The surface that this antibody Fv covered on large ribosomal subunit protein bL12 from Nostoc sp. was mostly helical, a patch of isoleucine and leucine side chains set among lysines, an arginine and a glutamate.

Target sequence: SAATDQILDQLKSLSLLEAAELVKQIEEAFGVSAAAPAGGMMMMAAPGAAAAAEPVEEQTEFDVVLESVPADKKIAVLKIVREITGLGLKEAKDLVEAAPKAVKEAIAKDAAEDAKKRIEEAGGKVTVK

Starting Fv: VH: QVQLQESGPGLVKPSQTLSLTCSFSGFSSPTDDRDFGWIRQPSGKGLEWLAHIDDDGDTKYNPSLKSRLTISKDTSKNQVSLKITSVTAADTAVYFCARIPYYILIVLSWGQGTLVTVSS VL: DIQMTQSTSSLSASVGDRVTITCRASQSIDDLVNWYQQKPGKAVKLLIYWANHLYSGVPSRFSGSGSGTDYTLTISSLQQEDFATYFCQQGNDFPLTFGQGTKLEIK

The predicted pose of the binder on its target:
Amino acid sequence: SAATDQILDQLKSLSLLEAAELVKQIEEAFGVSAAAPAGGMMMMAAPGAAAAAEPVEEQTEFDVVLESVPADKKIAVLKIVREITGLGLKEAKDLVEAAPKAVKEAIAKDAAEDAKKRIEEAGGKVTVK
Amino acid sequence: QVQLQESGPGLVKPSQTLSLTCSFSGFSSPTDDRDFGWIRQPSGKGLEWLAHIDDDGDTKYNPSLKSRLTISKDTSKNQVSLKITSVTAADTAVYFCARIPYYILIVLSWGQGTLVTVSS
Amino acid sequence: DIQMTQSTSSLSASVGDRVTITCRASQSIDDLVNWYQQKPGKAVKLLIYWANHLYSGVPSRFSGSGSGTDYTLTISSLQQEDFATYFCQQGNDFPLTFGQGTKLEIK
């Protein structure tokens, strides 16, 4: 339209500094951000209608499996297994010696990754699945 | 490596209180719990566990002596201590400081031992 | 309390011999038995934990076996430095209890 043509002509006369200032003023006036691609105002690659994002079902429960324990690390791994599971000494010893064996089942991702990290620091091999 | 060294009075008179101290060193990281116990051995006899203190300060005592025993730990001085009240000649023994993780009940490290004689 | 019994108080053997020391628990302890070596003037040393696991730095001629209530420590080829007193200990629960010891002497 004539109005938009006139605005475009005025924009062409701006210095780089003035253009940057105008972008800030536009952002403040409309409560939006134009910071995405550096050439976004010059790149009129408007995507078509935004595709609806299909929901992706995320796994919410995880198992921590002790796969193996080196012979010289059994005492250190036992300590961590007892802390994570609350098992008594006999039950924790049996778990460590029966590897591969689940240490925890159906727990949150953060808890599973923390358990994996702690067991690996003690020398055990762990899979989260 | 964890090192343990006992210190004691050598000679104690009957009815008095026996006080023992163990200095510890060589713990590397926060994964090493500072869990200690005391074990004694009368001359020519077997080993008798006396007391245990874990990293949190929780204590356990041999039931046959528990009214006479106090174990304590001073982490600022790297020391663990044992007191035995009302001693008799039956308390004459070599006393060992020991590292005993609460979660496995294995004696991983022993001190050299210190002889305490209860005699008039 | 769990009692540990070493029925042999002393045992005579020669360098090179295979030696077996026995230990019996008053109830099943699910392999939670540990073995120690004591020499005069030296700190006691852990040899074997959980019945058959060799502790770090212990020579491979030492081994452990057994289950339930009956456990053994074996030295496959006795060396001069192995003459000592050997104790078993249950690590199942407090109070910790030890066998009376078996003194291994030169024949």
């Amino acid at each position: 339209s004539a109005a938009t043509d006139q605005i475009l002509d005025q924009l062409k006369s701006l210095s780089l500094l003035e253009a940057a200032e105008l972008v800030k003023q536009i952002e403040e006036a409309f409560g939006v951000s134009a910071a995405a691609p550096a050439g976004g105002m010059m790149m009129m690659a408007a995507p078509g209608a935004a595709a609806a994002a299909e929901p992706v079902e995320e796994q919410t429960e995880f198992d921590v499996v002790l796969e193996s324990v080196p012979a010289d690390k059994k005492i250190a791994v036992l300590k961590i297994v007892r802390e994570i599971t609350g098992l008594g000494l006999k039950e924790a010893k049996d778990l460590v010696e029966a590897a591969p064996k689940a240490v925890k089942e159906a727990i949150a991702k953060d808890a599973a990754e923390d358990a994996k990290k702690r067991i690996e620091e003690a020398g055990g091999k762990v899979t989260v699945k | 490596q964890v090192q343990l060294q006992e210190s004691g009075p050598g000679l104690v008179k009957p009815s008095q209180t026996l006080s023992l101290t163990c200095s510890f060193s060589g713990f590397s990281s926060p994964t090493d719990d500072r869990d200690f116990g005391w074990i004694r051995q009368p001359s020519g006899k077997g080993l008798e566990w006396l007391a245990h203190i874990d990293d949190d300060g929780d204590t356990k005592y041999n039931p046959s002596l528990k009214s006479r025993l106090t174990i304590s730990k001073d982490t600022s001085k790297n020391q663990v201590s044992l007191k035995i009240t009302s001693v008799t000649a039956a308390d004459t023994a070599v006393y060992f400081c020991a590292r005993i993780p609460y979660y496995i009940l294995i004696v991983l490290s022993w001190g050299q031992g210190t002889l305490v004689t209860v005699s008039s | 309390d769990i009692q540990m019994t070493q029925s042999t108080s002393s045992l005579s053997a020669s360098v090179g011999d295979r030696v077996t020391i026995t230990c019996r628990a008053s109830q099943s302890i699910d392999d939670l038995v540990n073995w120690y070596q004591q020499k005069p003037g030296k700190a006691v040393k852990l040899l074997i934990y959980w019945a058959n696991h060799l502790y770090s730095g212990v020579p491979s001629r030492f081994s452990g076996s057994g289950s339930g209530t009956d456990y053994t420590l074996t030295i496959s080829s006795l060396q001069q430095e192995d003459f000592a007193t050997y104790f078993c200990q249950q690590g199942n629960d407090f109070p910790l209890t030890f066998g009376q010891g078996t003194k291994l002497e030169i024949k």

All structures and outcomes here were computed, so any verdict on binding describes a predicted interface that no experiment has tested. Binder residues carry H: or L: for the heavy or light chain and are numbered sequentially along each, while target residues have no prefix.

At the start, H:Tyr103 and H:Ile104 in CDR-H3 lay across Ile75, Leu78 and Lys79, and H:Asp33 formed a salt bridge with Lys79. The light chain set L:Trp50 against Leu78 and Lys93, and L:His53 hydrogen-bonded to Lys74 and Glu97. Each step was compared with its parent, the best design up to that point.

Step 1 changed H:tyrosine 103 to phenylalanine and H:isoleucine 104 to valine, and the variant ranked better. Without its hydroxyl, the ring added Ile75 to its packing against Lys79 and kept the backbone hydrogen bond to Arg82. The smaller valine gave up Ile75 but held Leu78, while L:His53 lost its bond to Lys74. The pair may have shared this nonpolar patch more comfortably, and both substitutions were carried forward.

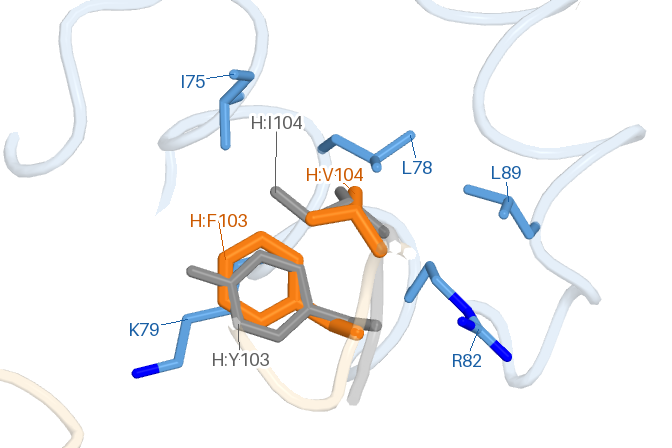
H:Tyrosine 103 to phenylalanine and H:isoleucine 104 to valine near Ile75, Leu78 and Lys79, with old side chains gray, new ones orange and target residues blue. The close-ups each come from a single predicted structure, whose polar contacts are dashed; the text follows the consensus of the predictions, so the two can differ.

Step 2 took L:aspartate 31 to tryptophan and L:glycine 91 to histidine, leaving predicted binding about the same. Despite their bulk, the new side chains only grazed Lys93 and Leu89, respectively. CDR-L2 gained contact with Lys74 and Glu97, but L:Leu32 slipped off Lys93. The parent stayed.

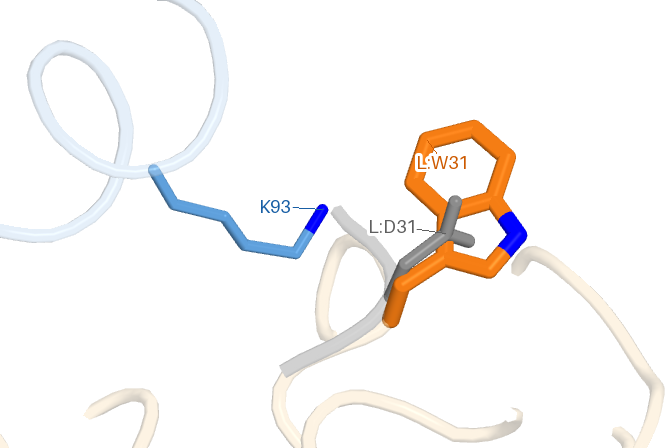
L:Aspartate 31 to tryptophan beside Lys93.

Step 3 combined H:phenylalanine 103 to tyrosine, H:valine 104 to alanine, L:asparagine 52 to serine and L:asparagine 92 to aspartate. It ranked level with the parent and was set aside. Tyrosine reproduced the phenylalanine's contacts, alanine hardly reached Leu78, and neither light-chain position engaged the target. New packing against Glu97 by L:Trp50 and L:His53 may have offset the loss at Leu78.

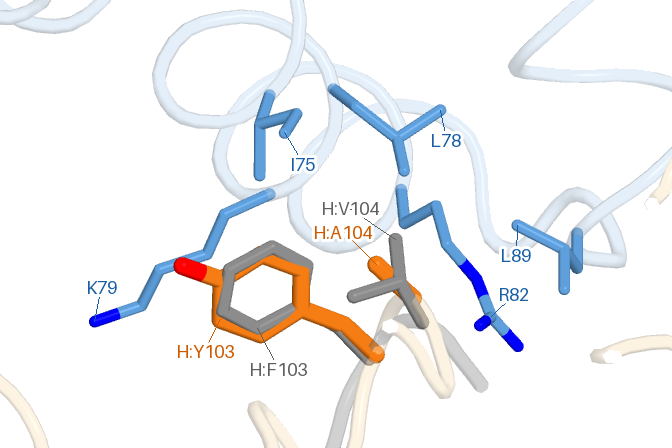
H:Phenylalanine 103 to tyrosine and H:valine 104 to alanine near Ile75, Leu78 and Lys79.

In step 4, H:glycine 57 to aspartate, H:phenylalanine 103 to tyrosine, L:glycine 91 to serine and L:phenylalanine 94 to leucine together underperformed in silico and were dropped. This time the tyrosine left Ile75 for the more polar Arg82 and Glu83. L:Tyr49 also lost Ile75, and L:Leu32 lost Lys90 and Lys93. The other substituted positions made little or no contact, so the thinner packing was a plausible cause, though not traceable to any one substitution.

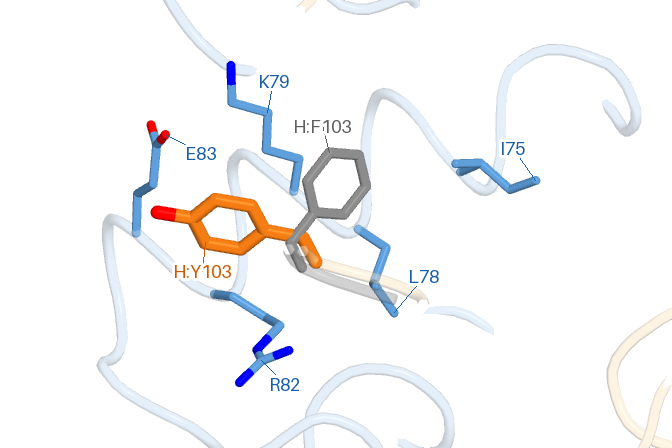
H:Phenylalanine 103 to tyrosine among Ile75, Lys79, Arg82 and Glu83.

Step 5 changed L:aspartate 31 to serine, L:asparagine 52 to lysine and L:histidine 53 to asparagine, and the modelled interaction got slightly stronger. An amide can both accept and donate hydrogen bonds, and L:Asn53 bonded to Lys74 as well as Glu97, where the parent's histidine had bonded only to Glu97. Nearby, L:Tyr49 and L:Trp50 settled against Lys74, and the tryptophan also reached Glu97. L:Ser31 and L:Lys52 stayed at the fringe. All three substitutions entered the parent.

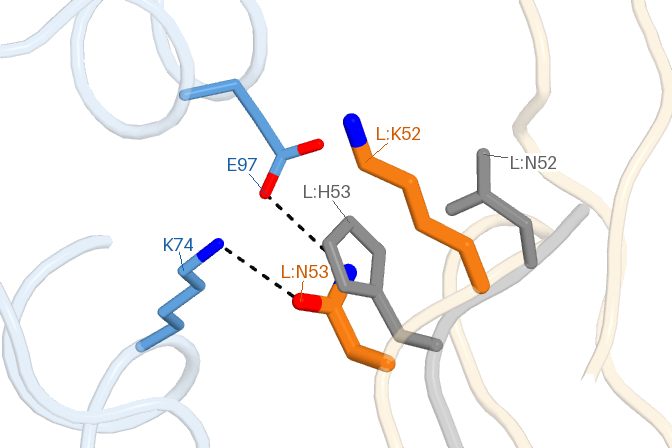
L:Histidine 53 to asparagine and L:asparagine 52 to lysine beside Lys74 and Glu97.

Step 6 tried H:aspartate 33 to tryptophan, L:aspartate 30 to glutamate, L:serine 31 to aspartate and L:lysine 52 to histidine, with no real change in rank. The tryptophan traded the Lys79 salt bridge for packing across Ile75, Ala76 and Lys79, perhaps an even exchange. L:His52 hydrogen-bonded to Glu97, while L:Glu30 still held a negative charge near Asp94. None was kept.

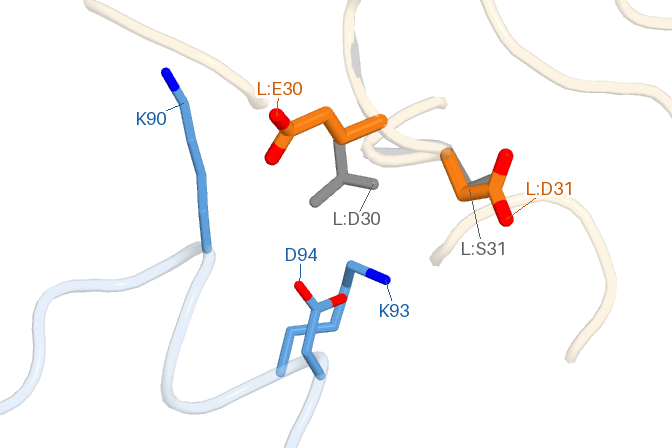
L:Aspartate 30 to glutamate and L:serine 31 to aspartate near Lys90, Lys93 and Asp94.

Step 7, with H:threonine 31 to histidine, H:leucine 108 to phenylalanine and L:asparagine 92 to aspartate, was equivalent by the score and left the parent in place. H:His31 made a backbone hydrogen bond to Lys79, and H:Phe108 rested on Ile75. H:Val104 and L:Trp50 also reached Ile75, but H:Ile106 lost it and L:Tyr49 let go of Ala71 and Lys74, so contact seemed mainly to be redistributed.

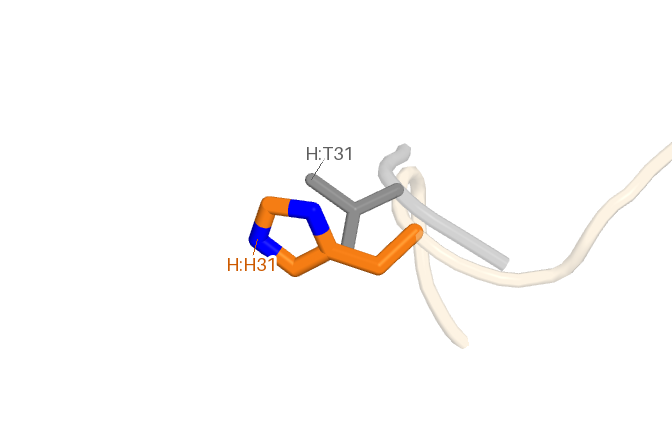
H:Threonine 31 to histidine, with no target residue near enough to draw.

Step 8 changed H:valine 104 to asparagine and L:asparagine 53 to aspartate. Predicted binding was far weaker, and both were discarded. H:Asn104 lost the packing against Leu78 and left a polar amide among nonpolar side chains, which offer it no hydrogen bonds to replace those of water. L:Asp53 gained a salt bridge with Lys74 but sat near the similarly charged Glu97. Contacts with Ala71, Ile75 and Lys93 were lost elsewhere, and this step alone could not divide the cost.

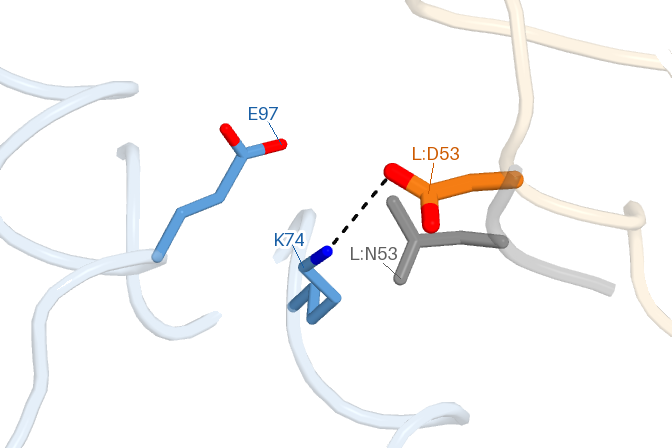
L:Asparagine 53 to aspartate beside Lys74 and Glu97.

Step 9 paired H:isoleucine 106 to leucine with L:aspartate 30 to serine and ranked worse, so the parent stood. Leucine lay against Ile75 as isoleucine had. Serine removed the negative charge near Asp94, kept the backbone bond to Lys93 and added contact with Lys90. L:Trp50 lost Glu97, but on balance the contacts did not explain the decline.

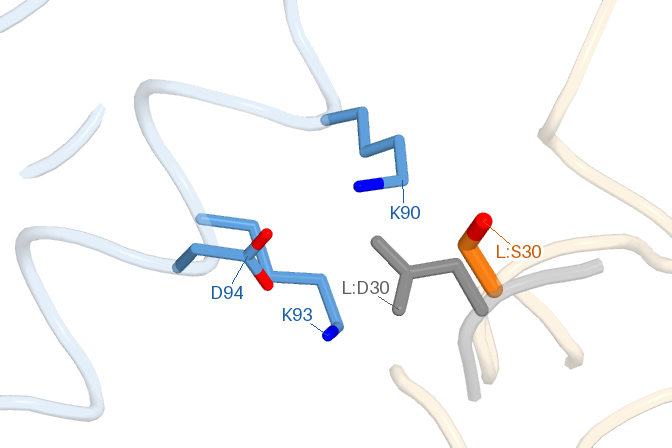
L:Aspartate 30 to serine near Lys90, Lys93 and Asp94.

Step 10 repeated H:isoleucine 106 to leucine and L:aspartate 30 to serine, adding L:valine 33 to leucine and L:glycine 91 to serine. This variant outperformed the parent in silico and replaced it. H:Leu106 and L:Ser30 again met Ile75 and Lys90, now without the backbone bond to Lys93, while H:Phe103 reached Leu78 and L:Tyr55 reached Ile75. Comparison with step 9 showed that the added pair made the difference. Since L:Leu33 had no lasting target contact and L:Ser91 only brushed Leu89, they probably acted indirectly, perhaps by adjusting how the loops sat.

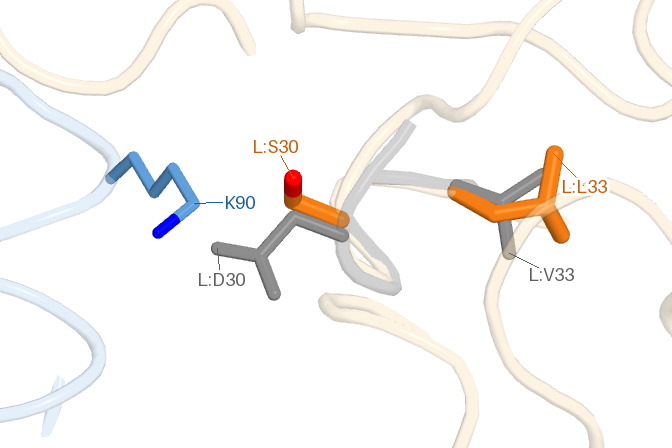
L:Aspartate 30 to serine and L:valine 33 to leucine with Lys90, the old binder laid onto the new pose.

Step 11 changed H:aspartate 58 to asparagine and L:tryptophan 50 to glutamate, and the result was far inferior by the score. The variant could not be placed reliably on the target and was dropped. H:Asp58 had been outside the interface, whereas the broad ring of L:Trp50 had spanned Lys74, Leu78, Lys93 and Glu97. Replacing that ring with a smaller, charged side chain was the likelier cause.

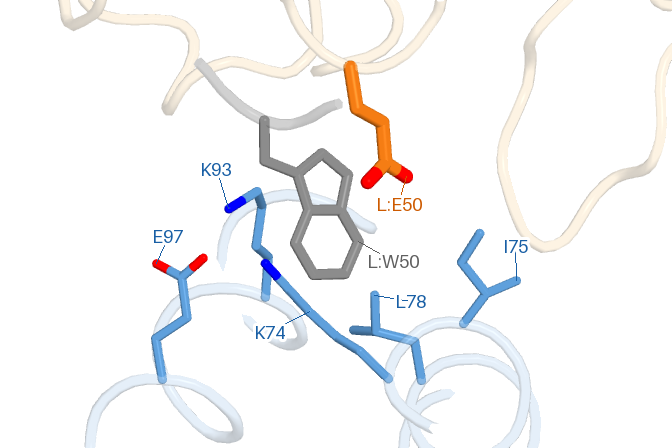
L:Tryptophan 50 to glutamate among Lys74, Leu78, Lys93 and Glu97.

With H:phenylalanine 103 to tyrosine, H:valine 104 to alanine and L:serine 91 to alanine in step 12, the modelled interaction got weaker. Tyrosine kept Lys79 and Arg82 but lost Ile75 and Leu78, and H:Ala104 fell short of packing against Leu78. L:Tyr55 also left Ile75. A new contact between H:Leu105 and Leu89 apparently did not make up for the exposed patch, and the parent was retained.

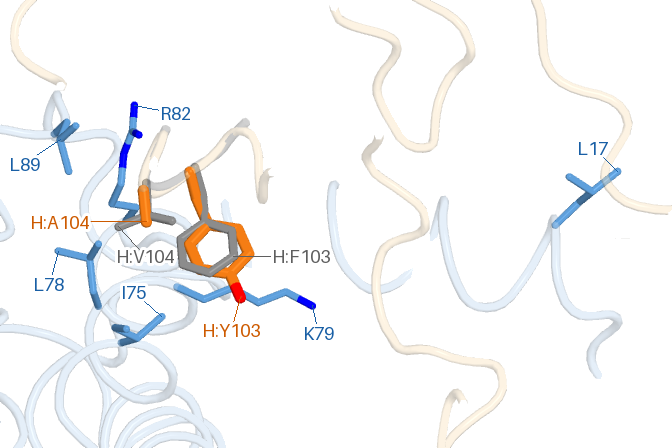
H:Phenylalanine 103 to tyrosine and H:valine 104 to alanine near Ile75, Leu78 and Leu89.

Step 13 introduced H:phenylalanine 103 to glutamate, L:serine 30 to aspartate, L:serine 31 to aspartate and L:asparagine 92 to aspartate. It ranked far worse and was not kept. Acids might seem suited to a lysine-rich surface, and L:Asp30 did form a salt bridge with Lys90. However, it also lay near Asp94, while H:Glu103 approached Glu83 and gave up Ile75 and Leu78. L:Trp50 and L:Asn53 both lost Glu97. Repulsion and lost packing probably acted together.

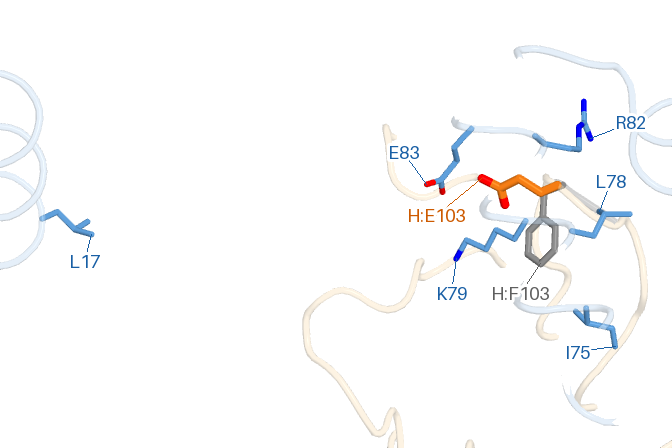
H:Phenylalanine 103 to glutamate among Ile75, Leu78, Lys79 and Glu83.

In step 14, H:phenylalanine 103 to tyrosine and L:lysine 52 to tyrosine performed on a par with the parent in silico and did not replace it. H:Tyr103 again held Lys79 and Arg82 without Ile75 or Leu78, and L:Tyr52 stayed clear of the target. H:Val104, H:Leu106 and L:Trp50 each lost packing too, so the contacts did not account for the tie.

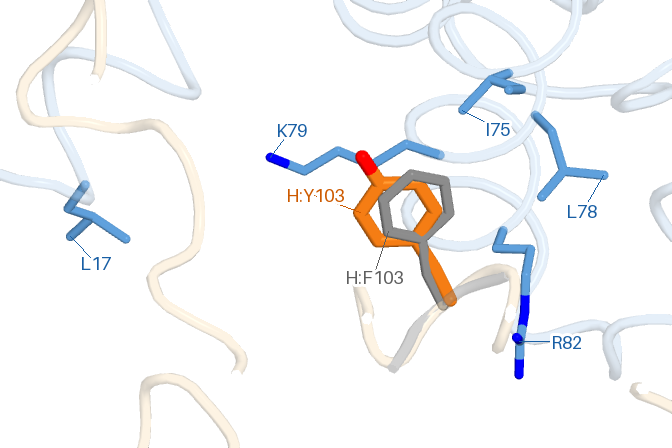
H:Phenylalanine 103 to tyrosine near Ile75, Leu78, Lys79 and Arg82.

Step 15 changed H:aspartate 58 to serine, H:valine 104 to tyrosine and L:tyrosine 55 to leucine, and predicted binding became far weaker. No dependable arrangement of the complex emerged, so the new contacts were unknown. A tyrosine may have been too large for the place valine occupied against Leu78, and removing the L:Tyr55 ring from Ile75 may have added to the cost. The parent was unchanged.

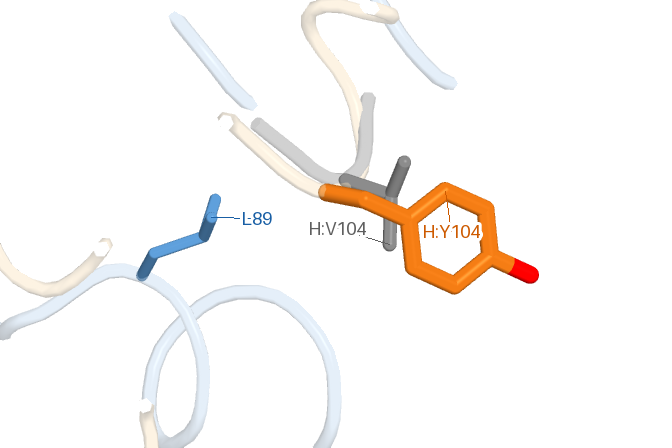
H:Valine 104 to tyrosine with Leu89, the old binder laid onto the new pose.

Step 16, H:aspartate 33 to tryptophan with H:tyrosine 102 to valine, underperformed by a wide margin in silico and was discarded. The tryptophan gave up the salt bridge and lay against Lys79 alone, without the Ile75 and Ala76 contacts seen when it was tolerated in step 6. H:Tyr102 had only skimmed Arg82, as did the valine, but its ring may have supported the shape of CDR-H3. Either substitution could have contributed.

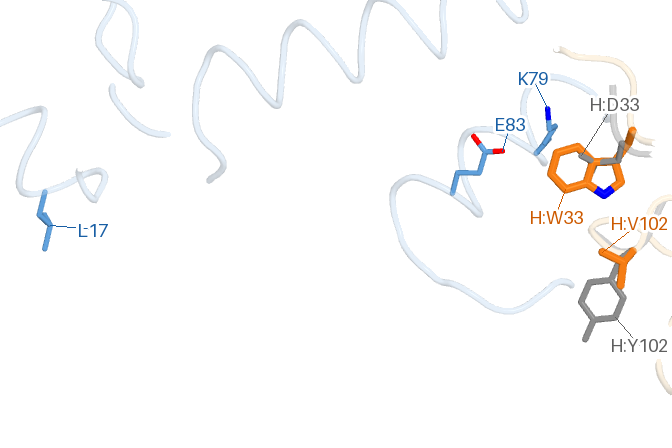
H:Aspartate 33 to tryptophan and H:tyrosine 102 to valine near Lys79 and Glu83.

Step 17 combined H:arginine 34 to leucine, L:serine 30 to aspartate and L:asparagine 53 to aspartate, and ranked about the same as the parent, which was kept. L:Asp53 again sat between attraction to Lys74 and repulsion from Glu97, but L:Lys52 now formed a salt bridge with Glu97, possibly easing the conflict. L:Asp30 stayed against Lys90, and H:Leu34 was away from the interface. This tolerance suggested that H:Asn104 had been the larger liability in step 8, although the parents differed.

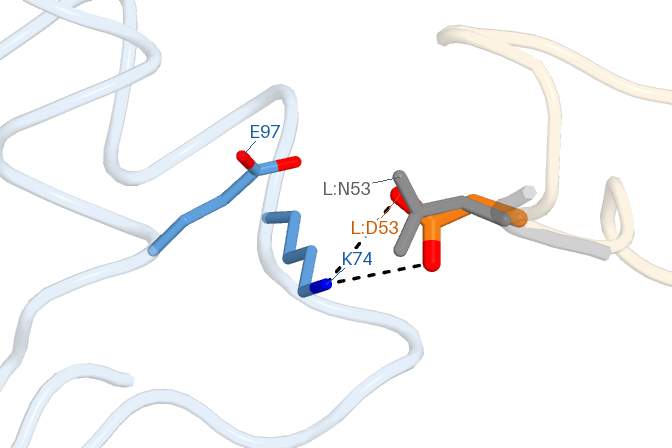
L:Asparagine 53 to aspartate with Lys74 and Glu97.

The best design overall was that of step 10, which carried the substitutions of steps 1, 5 and 10. It ranked far better than the start, and its interface was predicted with confidence.

Final Fv: VH: QVQLQESGPGLVKPSQTLSLTCSFSGFSSPTDDRDFGWIRQPSGKGLEWLAHIDDDGDTKYNPSLKSRLTISKDTSKNQVSLKITSVTAADTAVYFCARIPYFVLLVLSWGQGTLVTVSS VL: DIQMTQSTSSLSASVGDRVTITCRASQSISSLLNWYQQKPGKAVKLLIYWAKNLYSGVPSRFSGSGSGTDYTLTISSLQQEDFATYFCQQSNDFPLTFGQGTKLEIK

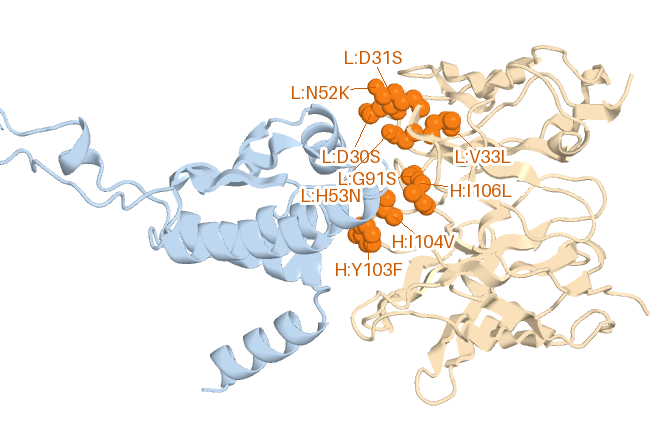
The final complex, with the target pale blue, the binder pale orange and side chains that differ from the start as orange spheres.

Taken together, the predictions favored nonpolar cover over Ile75 and Leu78. That came from an aromatic ring at H:103, a medium-sized aliphatic residue such as valine at H:104, and support from H:Leu106, L:Tyr49 and L:Tyr55. Variants with tyrosine in place of H:Phe103, or alanine in place of H:Val104, at best tied. The large ring of L:Trp50 linked this patch to its charged surroundings, and L:Leu32 covered Leu89, Lys90 and Lys93.

Around the rim, the favored design paired H:Asp33 with Lys79, put a neutral amide at L:53 between Lys74 and Glu97, and set a small serine at L:30 against Lys90. Although substitutions were tested only in groups, the predictions argued against glutamate at H:103 or L:50, a polar or bulky residue at H:104, and replacing H:Asp33 and H:Tyr102 together. They also gave no reward for simply adding acids, probably because the lysines on this surface had Glu83, Asp94 and Glu97 as neighbours.